The starting design is a 70-residue minibinder that lays two helices and a C-terminal tail against its target, a carboxymuconolactone decarboxylase family protein from an Alphaproteobacteria bacterium.

Target sequence: MNRWLLTKLLEWGKTQIGDVNMDYAYHLRDVAPSRLWRFSMIKVVEGNRKFTPADAYHTAGMAAAMVEDCGPCVQIHVNLALKDGVGADVLRALAARQLDKVPPHVALAFRYGEAVSRGEMADDMRDAIRKLWGEKGLIELAFVIATARFYPGLKRGLGFAHTCERVVVNDRVTPTAKVA

Starting binder: SDEKYREAMRAIDDDIARVERLIAAVRSSGSRGSRGSRDDLEALAAELEELRGLRPVVKLMHRLNLPPFQ

Predicted complex (target, then binder):
């Protein structure tokens, strides 16, 4: 696989996720290029948001990334949420884990993402999510949580982990709460 | 953006064409059937298979508006 070609793919990806640390992806380009393009299929497995509101969907993924203590991962979730129309004030409150300052359905999605990522019981939260968005909405949130946790695990395994200390929301630096 | 996507697709197509030309060149040389020639063709065929696997994935991710990396 041509190194120049994979660089073009990484450049394309950066236009969509923003300026975040992607050193692990450039390492894969250099050492295991077949792994790099194949692992992009994780986003295809995640799929598009269709059954849940944007604020709940991105909150679930963001919570998972915060539990995994991955700073670049949280930043990507914030950047994608902004592109999908989630309000900056909601994202800042979520970064600080100020769940009393977000809509109840967003707080539910955050607690669900946390519980799933920690391996905790989530039966009541799943029931509430089914009531709001149906079984297809629950499946959609479960998938975004699972795929959100893939990247932190891979980065830790490769030695490219970065802790979650702060996130930038519309050019404002916000300290991130400890959720682990 | 659409510009970076089009550059990526062009790069893939250019690379497929390059590998196809190299395969043709190795096959037309006078060393056909040698161990070195068979090893070269095997590596080029593997690269072509990788490029042909990659192309529909990039197209699908663009169509679905999905970032290729995270």
């Amino acid at each position: 696989m041509n190194r120049w070609l994979l660089t073009k793919l990484l450049e394309w990806g950066k236009t969509q996720i923003g300026d975040v640390n992607m050193d692990y992806a450039y390492h894969l380009r250099d050492v295991a290029p077949s792994r790099l393009w194949r692992f992009s299929m994780i986003k295809v497995v995640e799929g598009n948001r269709k059954f849940t509101p944007a604020d709940a969907y991105h909150t679930a993924g963001m919570a998972a990334a915060m539990v995994e203590d991955c700073g670049p991962c949280v930043q990507i979730h914030v950047n994608l949420a902004l592109k999908d129309g989630v309000g900056a004030d909601v994202l800042r409150a979520l970064a600080a884990r100020q769940l009393d300052k977000v809509p109840p359905h967003v707080a539910l999605a955050f607690r669900y993402g946390e519980a799933v990522s920690r391996g905790e019981m989530a039966d009541d939260m799943r029931d509430a999510i089914r009531k709001l968005w149906g079984e297809k909405g629950l499946i959609e949130l479960a998938f975004v949580i699972a795929t959100a946790r893939f990247y932190p695990g891979l980065k830790r395994g490769l030695g490219f982990a970065h802790t979650c200390e702060r996130v930038v929301v519309n050019d404002r630096v916000t300290p991130t709460a400890k959720v682990a | 953006s659409d510009e970076k996507y089009r550059e990526a697709m062009r790069a893939i197509d250019d690379d497929i064409a390059r590998v196809e030309r190299l395969i043709a060149a190795v096959r037309s040389s006078g060393s056909r059937g040698s161990r070195g020639s068979r090893d070269d063709l095997e590596a080029l065929a593997a690269e072509l298979e990788e490029l042909r696997g990659l192309r529909p994935v990039v197209k699908l991710m663009h169509r679905l508006n999905l970032p290729p990396f995270q």

The binder's first helix runs along the target's N-terminal stretch, from Asn2 to Trp12. Its second helix covers target Leu9 and Trp12 and the surface from Ser34 to Asn48, while its tail passes target Gly13 and Ile17 and reaches His77 and Tyr151. Every structure and effect on binding here is a computational prediction, not a measurement. Each design is made from the best one so far, the baseline, and compared with it.

Q: Does the K4R variant show enhanced predicted affinity over the baseline?

A: No, it is comparable. Binder Lys4, in the first helix, rests against target Trp12. Arginine keeps that contact and also reaches Thr15, but one long, positive side chain seems to serve as well as the other. Lys4 stays.

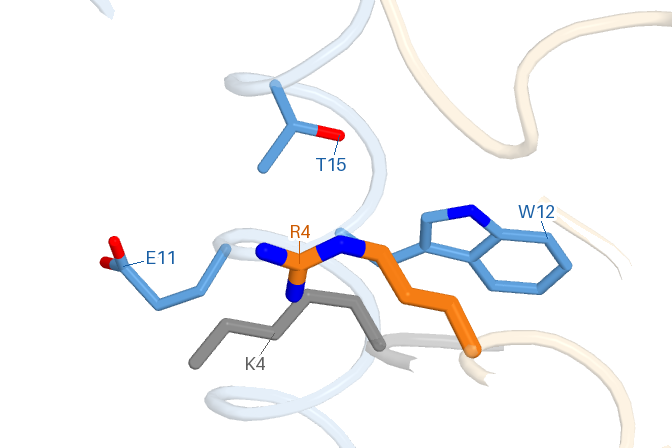
K4R, with the old side chain in gray, the new one in orange, and target Glu11, Trp12 and Thr15 in blue. These views use one predicted model apiece and draw its polar contacts as dashes; the text follows the consensus of the predictions, so the two can differ.

Q: Does L54I/P68F leave predicted binding intact?

A: Yes, and it improves it greatly. In the tail, Pro68 touches target Trp12 and Gly13, whereas Phe68 nestles among Leu9, Trp12, Trp37 and Ser40 and makes a backbone hydrogen bond to Gln16. In the second helix, Ile54 keeps target Met1 and Trp37 but gives up Leu9. An aromatic ring filling a largely hydrophobic pocket is a plausible explanation, though this design cannot separate the two mutations. Both enter the baseline.

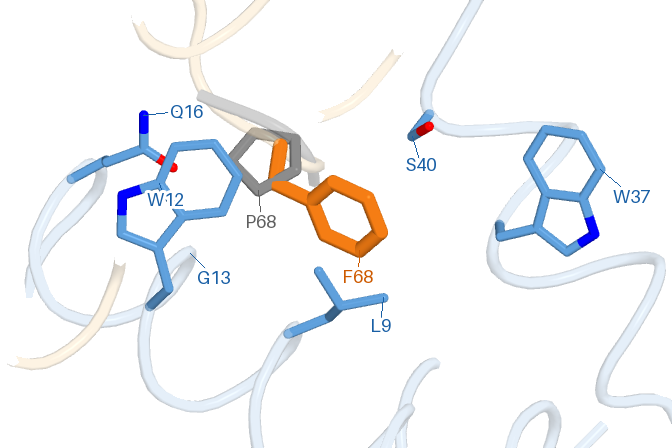
P68F among target Leu9, Trp12, Gln16, Trp37 and Ser40.

Q: Does D15E/M61K reduce the binder's affinity for the target?

A: Yes, predicted affinity falls sharply. In the first helix, Glu15 keeps the hydrogen bond to target Asn2 but loses the aspartate's packing against Asn2 and Leu5. In the second, Met61 lies against target Ser40 and Val44; lysine hydrogen-bonds to Ser40 but brings a charge beside the nonpolar valine. Either mutation could be responsible, and neither is kept.

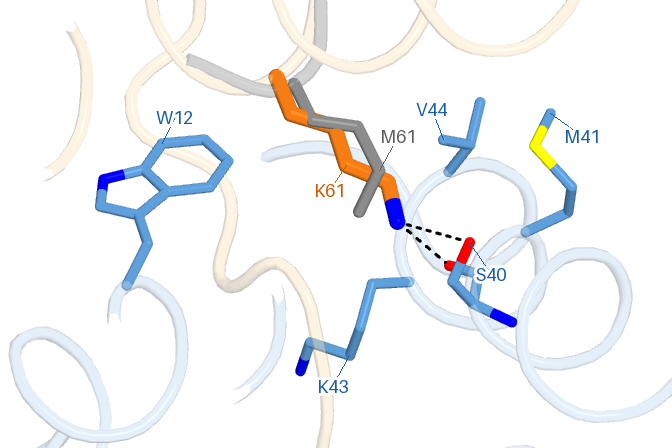
M61K beside target Ser40, Met41, Lys43 and Val44.

Q: Is D15N/F68N expected to enhance affinity over the baseline?

A: No, predicted affinity is greatly diminished. Asn15 removes a charge near target Asn2, and Asn68 puts a small amide in place of the ring between target Trp12 and Trp37. The binder cannot be placed reliably, so its new contacts are unknown. Lost hydrophobic packing is a reasonable suspect, but Asn15 may contribute. Both are dropped.

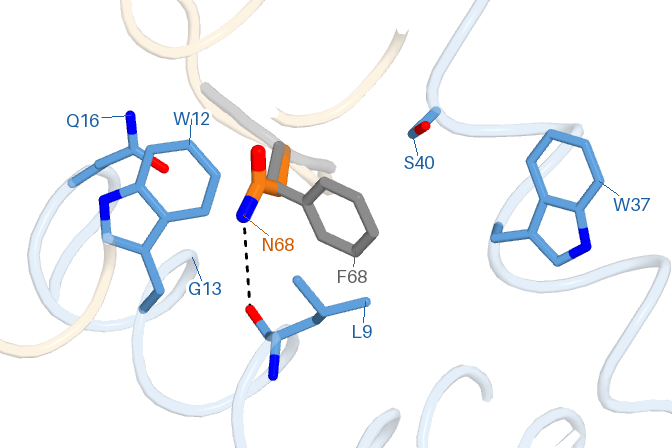
F68N with target Leu9, Trp12, Trp37 and Ser40.

Q: Does G53Q leave modelled binding intact?

A: Yes, and it improves it. Gly53, in the second helix, has no consistent contact with the target, while glutamine reaches Trp37. The added side chain probably helps by covering more of that ring, and it may steady the helix too, since glycine is a poor helix former. Gln53 joins the baseline.

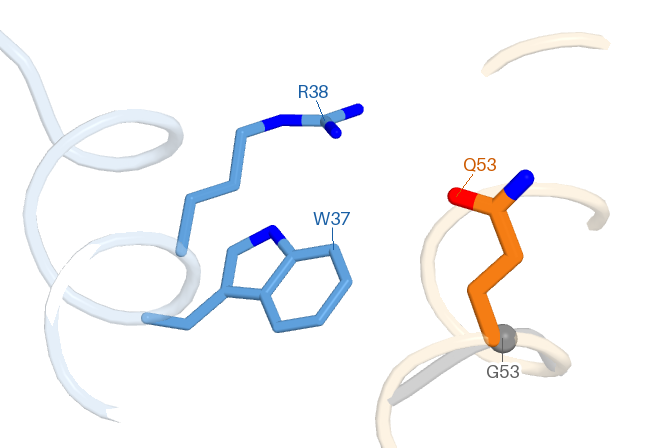
G53Q next to target Trp37 and Arg38.

Q: Does L64K reduce affinity for the target?

A: No, computed affinity seems to increase. At the end of the second helix, leucine and lysine make the same backbone hydrogen bond to target Asn48. Nearby, binder Leu66 gains contact with target Gly47. Lysine may suit a helix's C-terminal end better, but the contacts offer little explanation. Lys64 is carried forward.

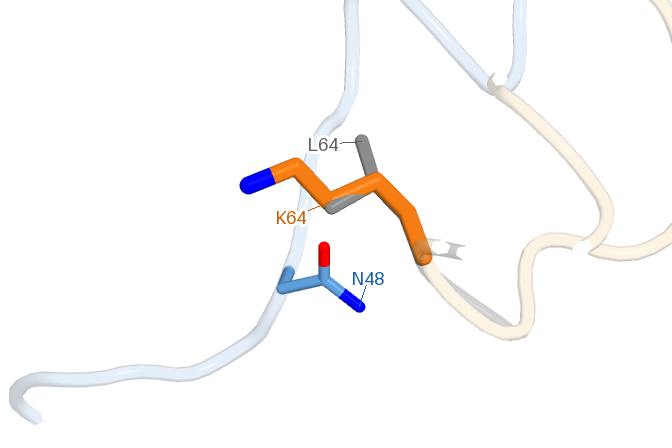
L64K near target Asn48.

Q: Does the A8Q variant show enhanced predicted affinity?

A: No, it is diminished. Ala8, in the first helix, sits against target Lys8 and Leu9. Glutamine adds contact with Trp12 and hydrogen bonds to the backbone of Leu5 and Leu9. However, binder Lys4 loses its salt bridge to target Glu11, and binder Ala11 leaves target Leu5. The larger side chain may nudge the helix out of a close fit. Ala8 stays.

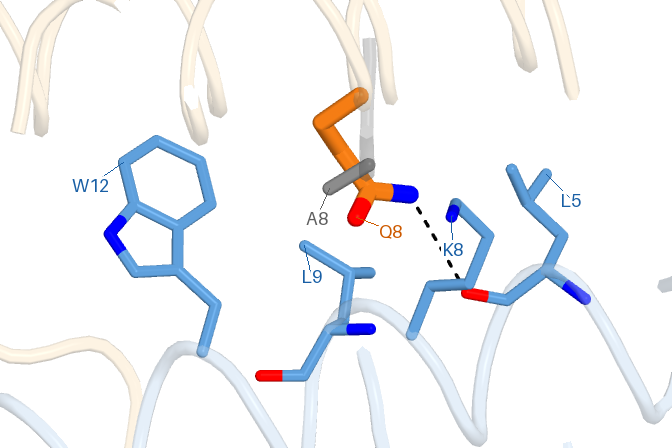
A8Q facing target Leu5, Lys8, Leu9 and Trp12.

Q: Does I12Y/F68V leave binding intact?

A: No, it severely impairs predicted binding. Tyr12, in the first helix, keeps the isoleucine's contact with target Leu5 and adds Leu9. Val68 retains target Trp12 and the backbone bond to Gln16, but no longer reaches Leu9, Trp37 or Ser40. An underfilled pocket is a likely cause, although the bulky tyrosine could also carry a cost. The baseline stands.

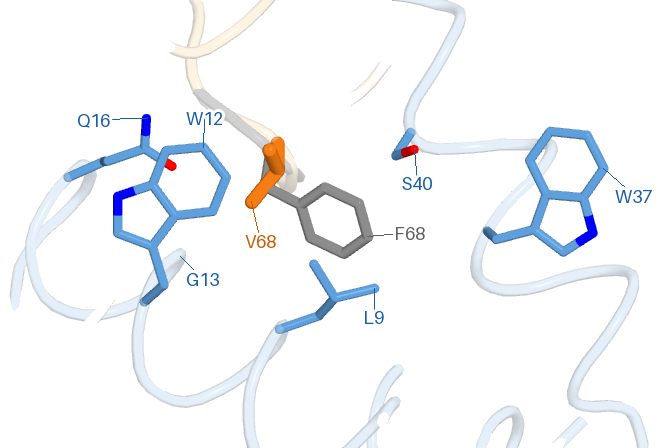
F68V among target Leu9, Trp12, Gln16, Trp37 and Ser40.

Q: Does K4Q/P67D reduce the binder's affinity?

A: Yes, predicted affinity drops steeply. In the baseline, Lys4 pairs with target Glu11, and the tail's Pro67 leans on target Ile17, Lys43 and Leu80. Glutamine cannot form that salt bridge, and aspartate replaces a rigid, nonpolar ring with a charge. No dependable bound arrangement emerges, so both explanations remain conjecture. Neither mutation is kept.

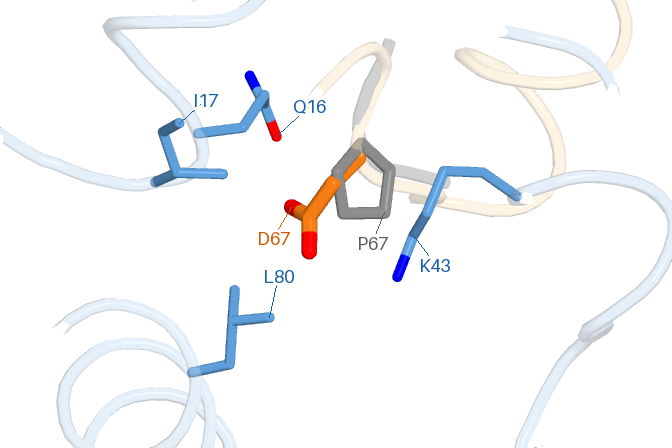
P67D with target Gln16, Ile17, Lys43 and Leu80.

Q: Does F68K enhance computed affinity over the baseline?

A: No, it greatly diminishes it. The binder's placement becomes too uncertain to assign contacts to Lys68. This single mutation does isolate the position: a flexible, charged side chain is presumably a poor substitute for a ring surrounded by target Leu9, Trp12 and Trp37. That reading also fits the designs carrying Asn68 and Val68. Phe68 stays.

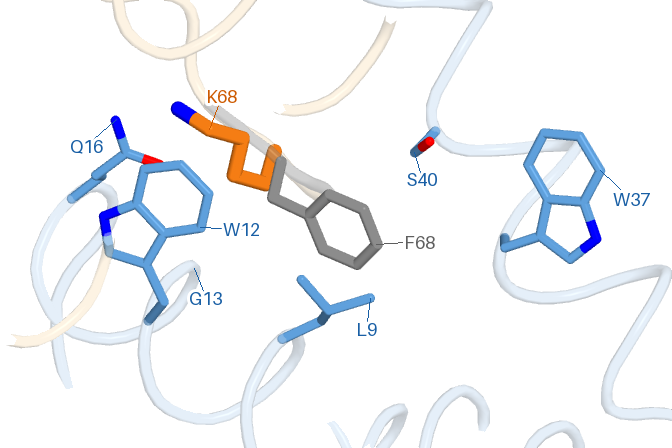
F68K with target Leu9, Trp12, Trp37 and Ser40.

Q: Does E47D/F69V leave predicted binding intact?

A: Yes, and it improves it. In the second helix, Glu47 has no lasting target contact, and Asp47 only grazes Met1. In the tail, Val69 keeps target Leu10, Gly13 and Met22 but sheds the phenylalanine's contacts with Ile17, Ala25 and Phe39. Binder Val57 meanwhile gains target Trp37. A smaller tail residue might let the binder settle better, but the contacts do not clearly explain the gain or assign it to either mutation. Both enter the baseline.

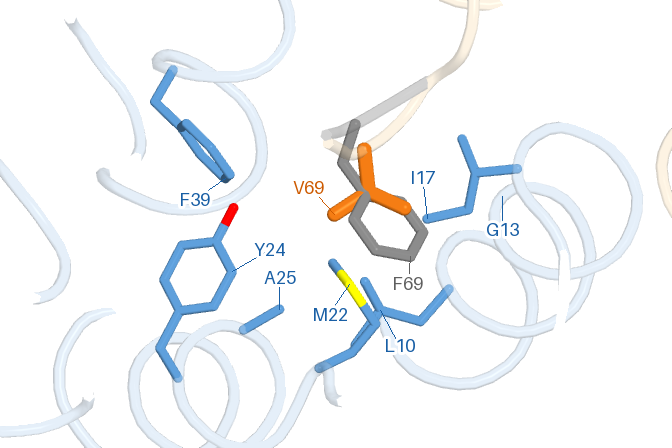
F69V among target Leu10, Gly13, Ile17, Met22, Ala25 and Phe39.

Q: Does I12V/A46S reduce affinity for the target?

A: No, modelled affinity seems steady. Val12 touches target Leu5 as isoleucine does, so the shorter branched side chain appears sufficient. Position 46, in the second helix, makes no regular target contact as either alanine or serine. The baseline is unchanged.

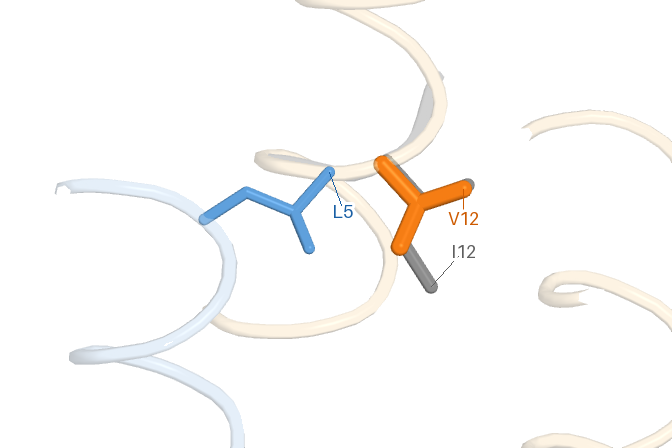
I12V beside target Leu5.

Q: Does the H62K variant show enhanced predicted affinity?

A: No, it is comparable. His62, in the second helix, lies against target Trp12, and so does lysine, whose hydrocarbon stem can probably stand in for the ring. Binder Pro67 loses target Leu80 without evident cost. His62 is retained.

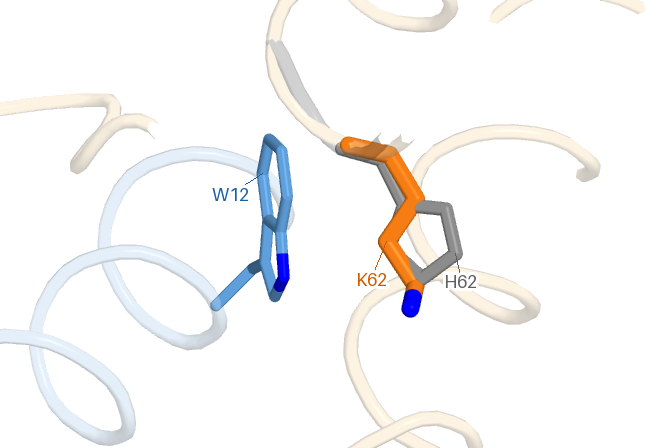
H62K against target Trp12.

Q: Does V58L leave binding intact?

A: No, it impairs predicted binding. Both side chains reach from the second helix to target Leu9 and Trp12. With leucine, though, binder Val57 loses target Trp37 and binder Pro67 loses target Leu80, while binder Val69 picks up target Phe39. The extra bulk and different branching may disturb an already snug fit. Val58 stays.

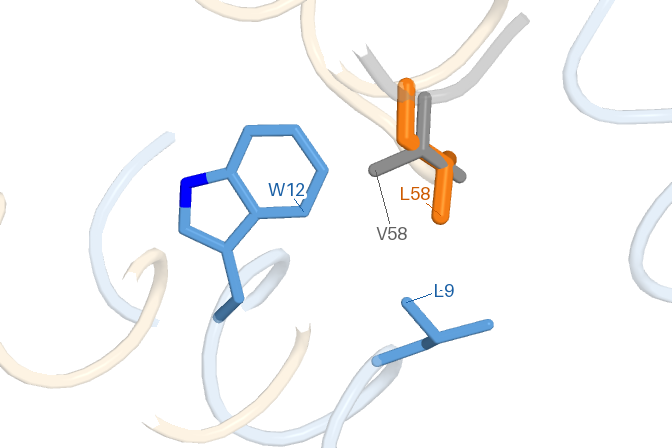
V58L facing target Leu9 and Trp12.

Q: Does V58L/H62K reduce the binder's affinity?

A: Yes, computed affinity seems to decrease. Lys62 keeps the histidine's contact with target Trp12, but Leu58 now touches only Leu9, losing Trp12. Since H62K alone is about neutral and V58L alone is unfavorable, the leucine is the likely cause, and lysine does not rescue it. Neither is adopted.

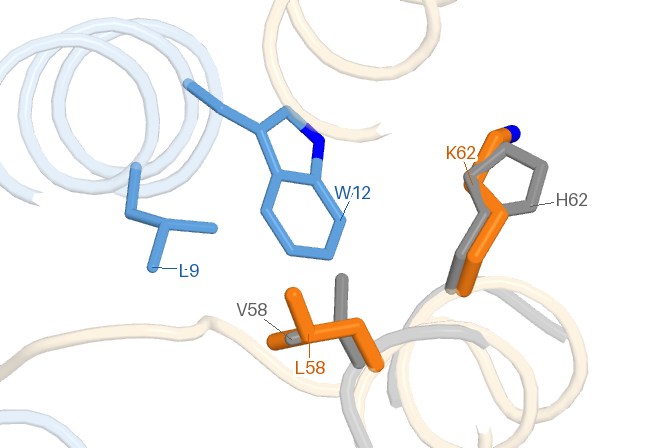
V58L/H62K with target Leu9 and Trp12.

Q: Is V57L expected to enhance affinity over the baseline?

A: No, predicted affinity is comparable. Leu57 covers target Trp37 and Met41, just as valine does. This second-helix position apparently has room for a substitution that its neighbor, position 58, tolerates poorly. With no clear gain, Val57 remains.

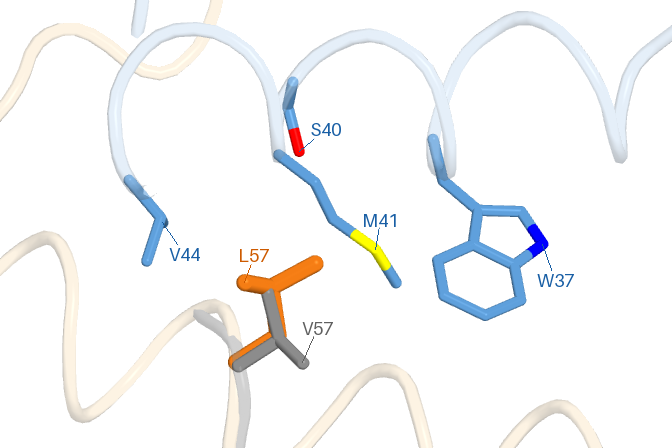
V57L near target Trp37, Ser40, Met41 and Val44.

Q: Does M61L leave modelled binding intact?

A: Yes, it is essentially untouched. Leucine keeps the methionine's contact with target Val44 but loses Ser40. Changes elsewhere seem to balance: binder Leu60 gains target Val44, for example, while binder Lys4 loses its salt bridge. Either nonpolar side chain appears acceptable here, and Met61 stays.

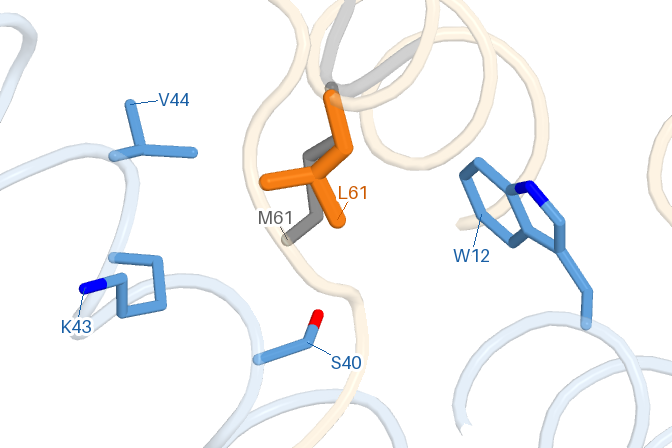
M61L beside target Ser40, Lys43 and Val44.

Q: Does R18S reduce affinity for the target?

A: No, predicted affinity seems steady. Arg18, in the first helix, merely brushes target Asn2, and serine makes no persistent contact. At this edge of the interface there is probably little to lose. Arg18 is retained.

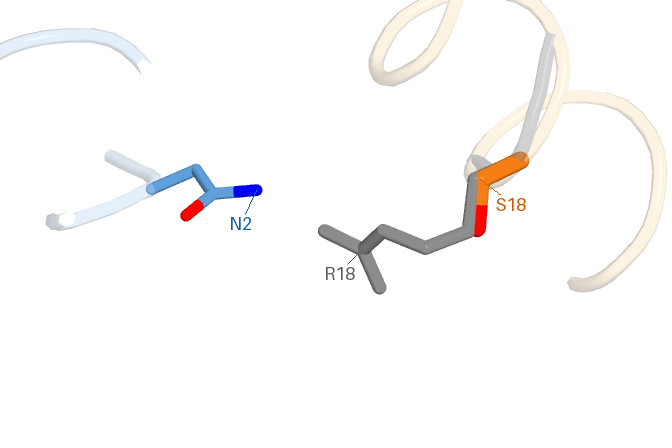
R18S near target Asn2.

The best design overall carries E47D/G53Q/L54I/L64K/P68F/F69V. It is predicted to bind far better than the starting design, and its interface is modelled with confidence.

Final binder: SDEKYREAMRAIDDDIARVERLIAAVRSSGSRGSRGSRDDLEALAADLEELRQIRPVVKLMHRKNLPFVQ

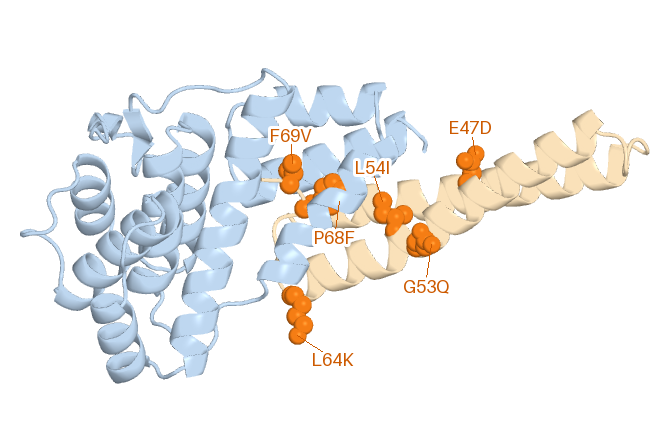
The whole final complex, with the target in pale blue, the binder in pale orange, and side chains that differ from the start as orange spheres.

For this target, the predictions favor a binder that covers the hydrophobic surface formed by Leu9, Trp12 and Trp37. The clearest preference is for an aromatic ring at binder position 68, where phenylalanine touches each of them. The binder's second helix supports it with a compact Val58, nonpolar residues at 54, 57 and 61, and Gln53, which in the final design lies on target Trp37 and hydrogen-bonds to Arg38. Lysine is preferred to leucine at binder position 64, and valine suffices at 69, at least alongside Asp47.

Around this core, the favored design keeps polar links from binder Lys4 to target Glu11, binder Asp15 to target Asn2, binder Glu50 to target Ser34 and Trp37, and binder Gln70 to target Lys43 and His77, though their individual worth is not established. The predictions argue against enlarging binder Ala8 or Val58, and against small or charged replacements for Phe68. Less certainly, because the evidence comes from paired mutations, they also disfavor charges at binder positions 61 and 67, where nonpolar side chains meet target Val44, Ile17 and Leu80.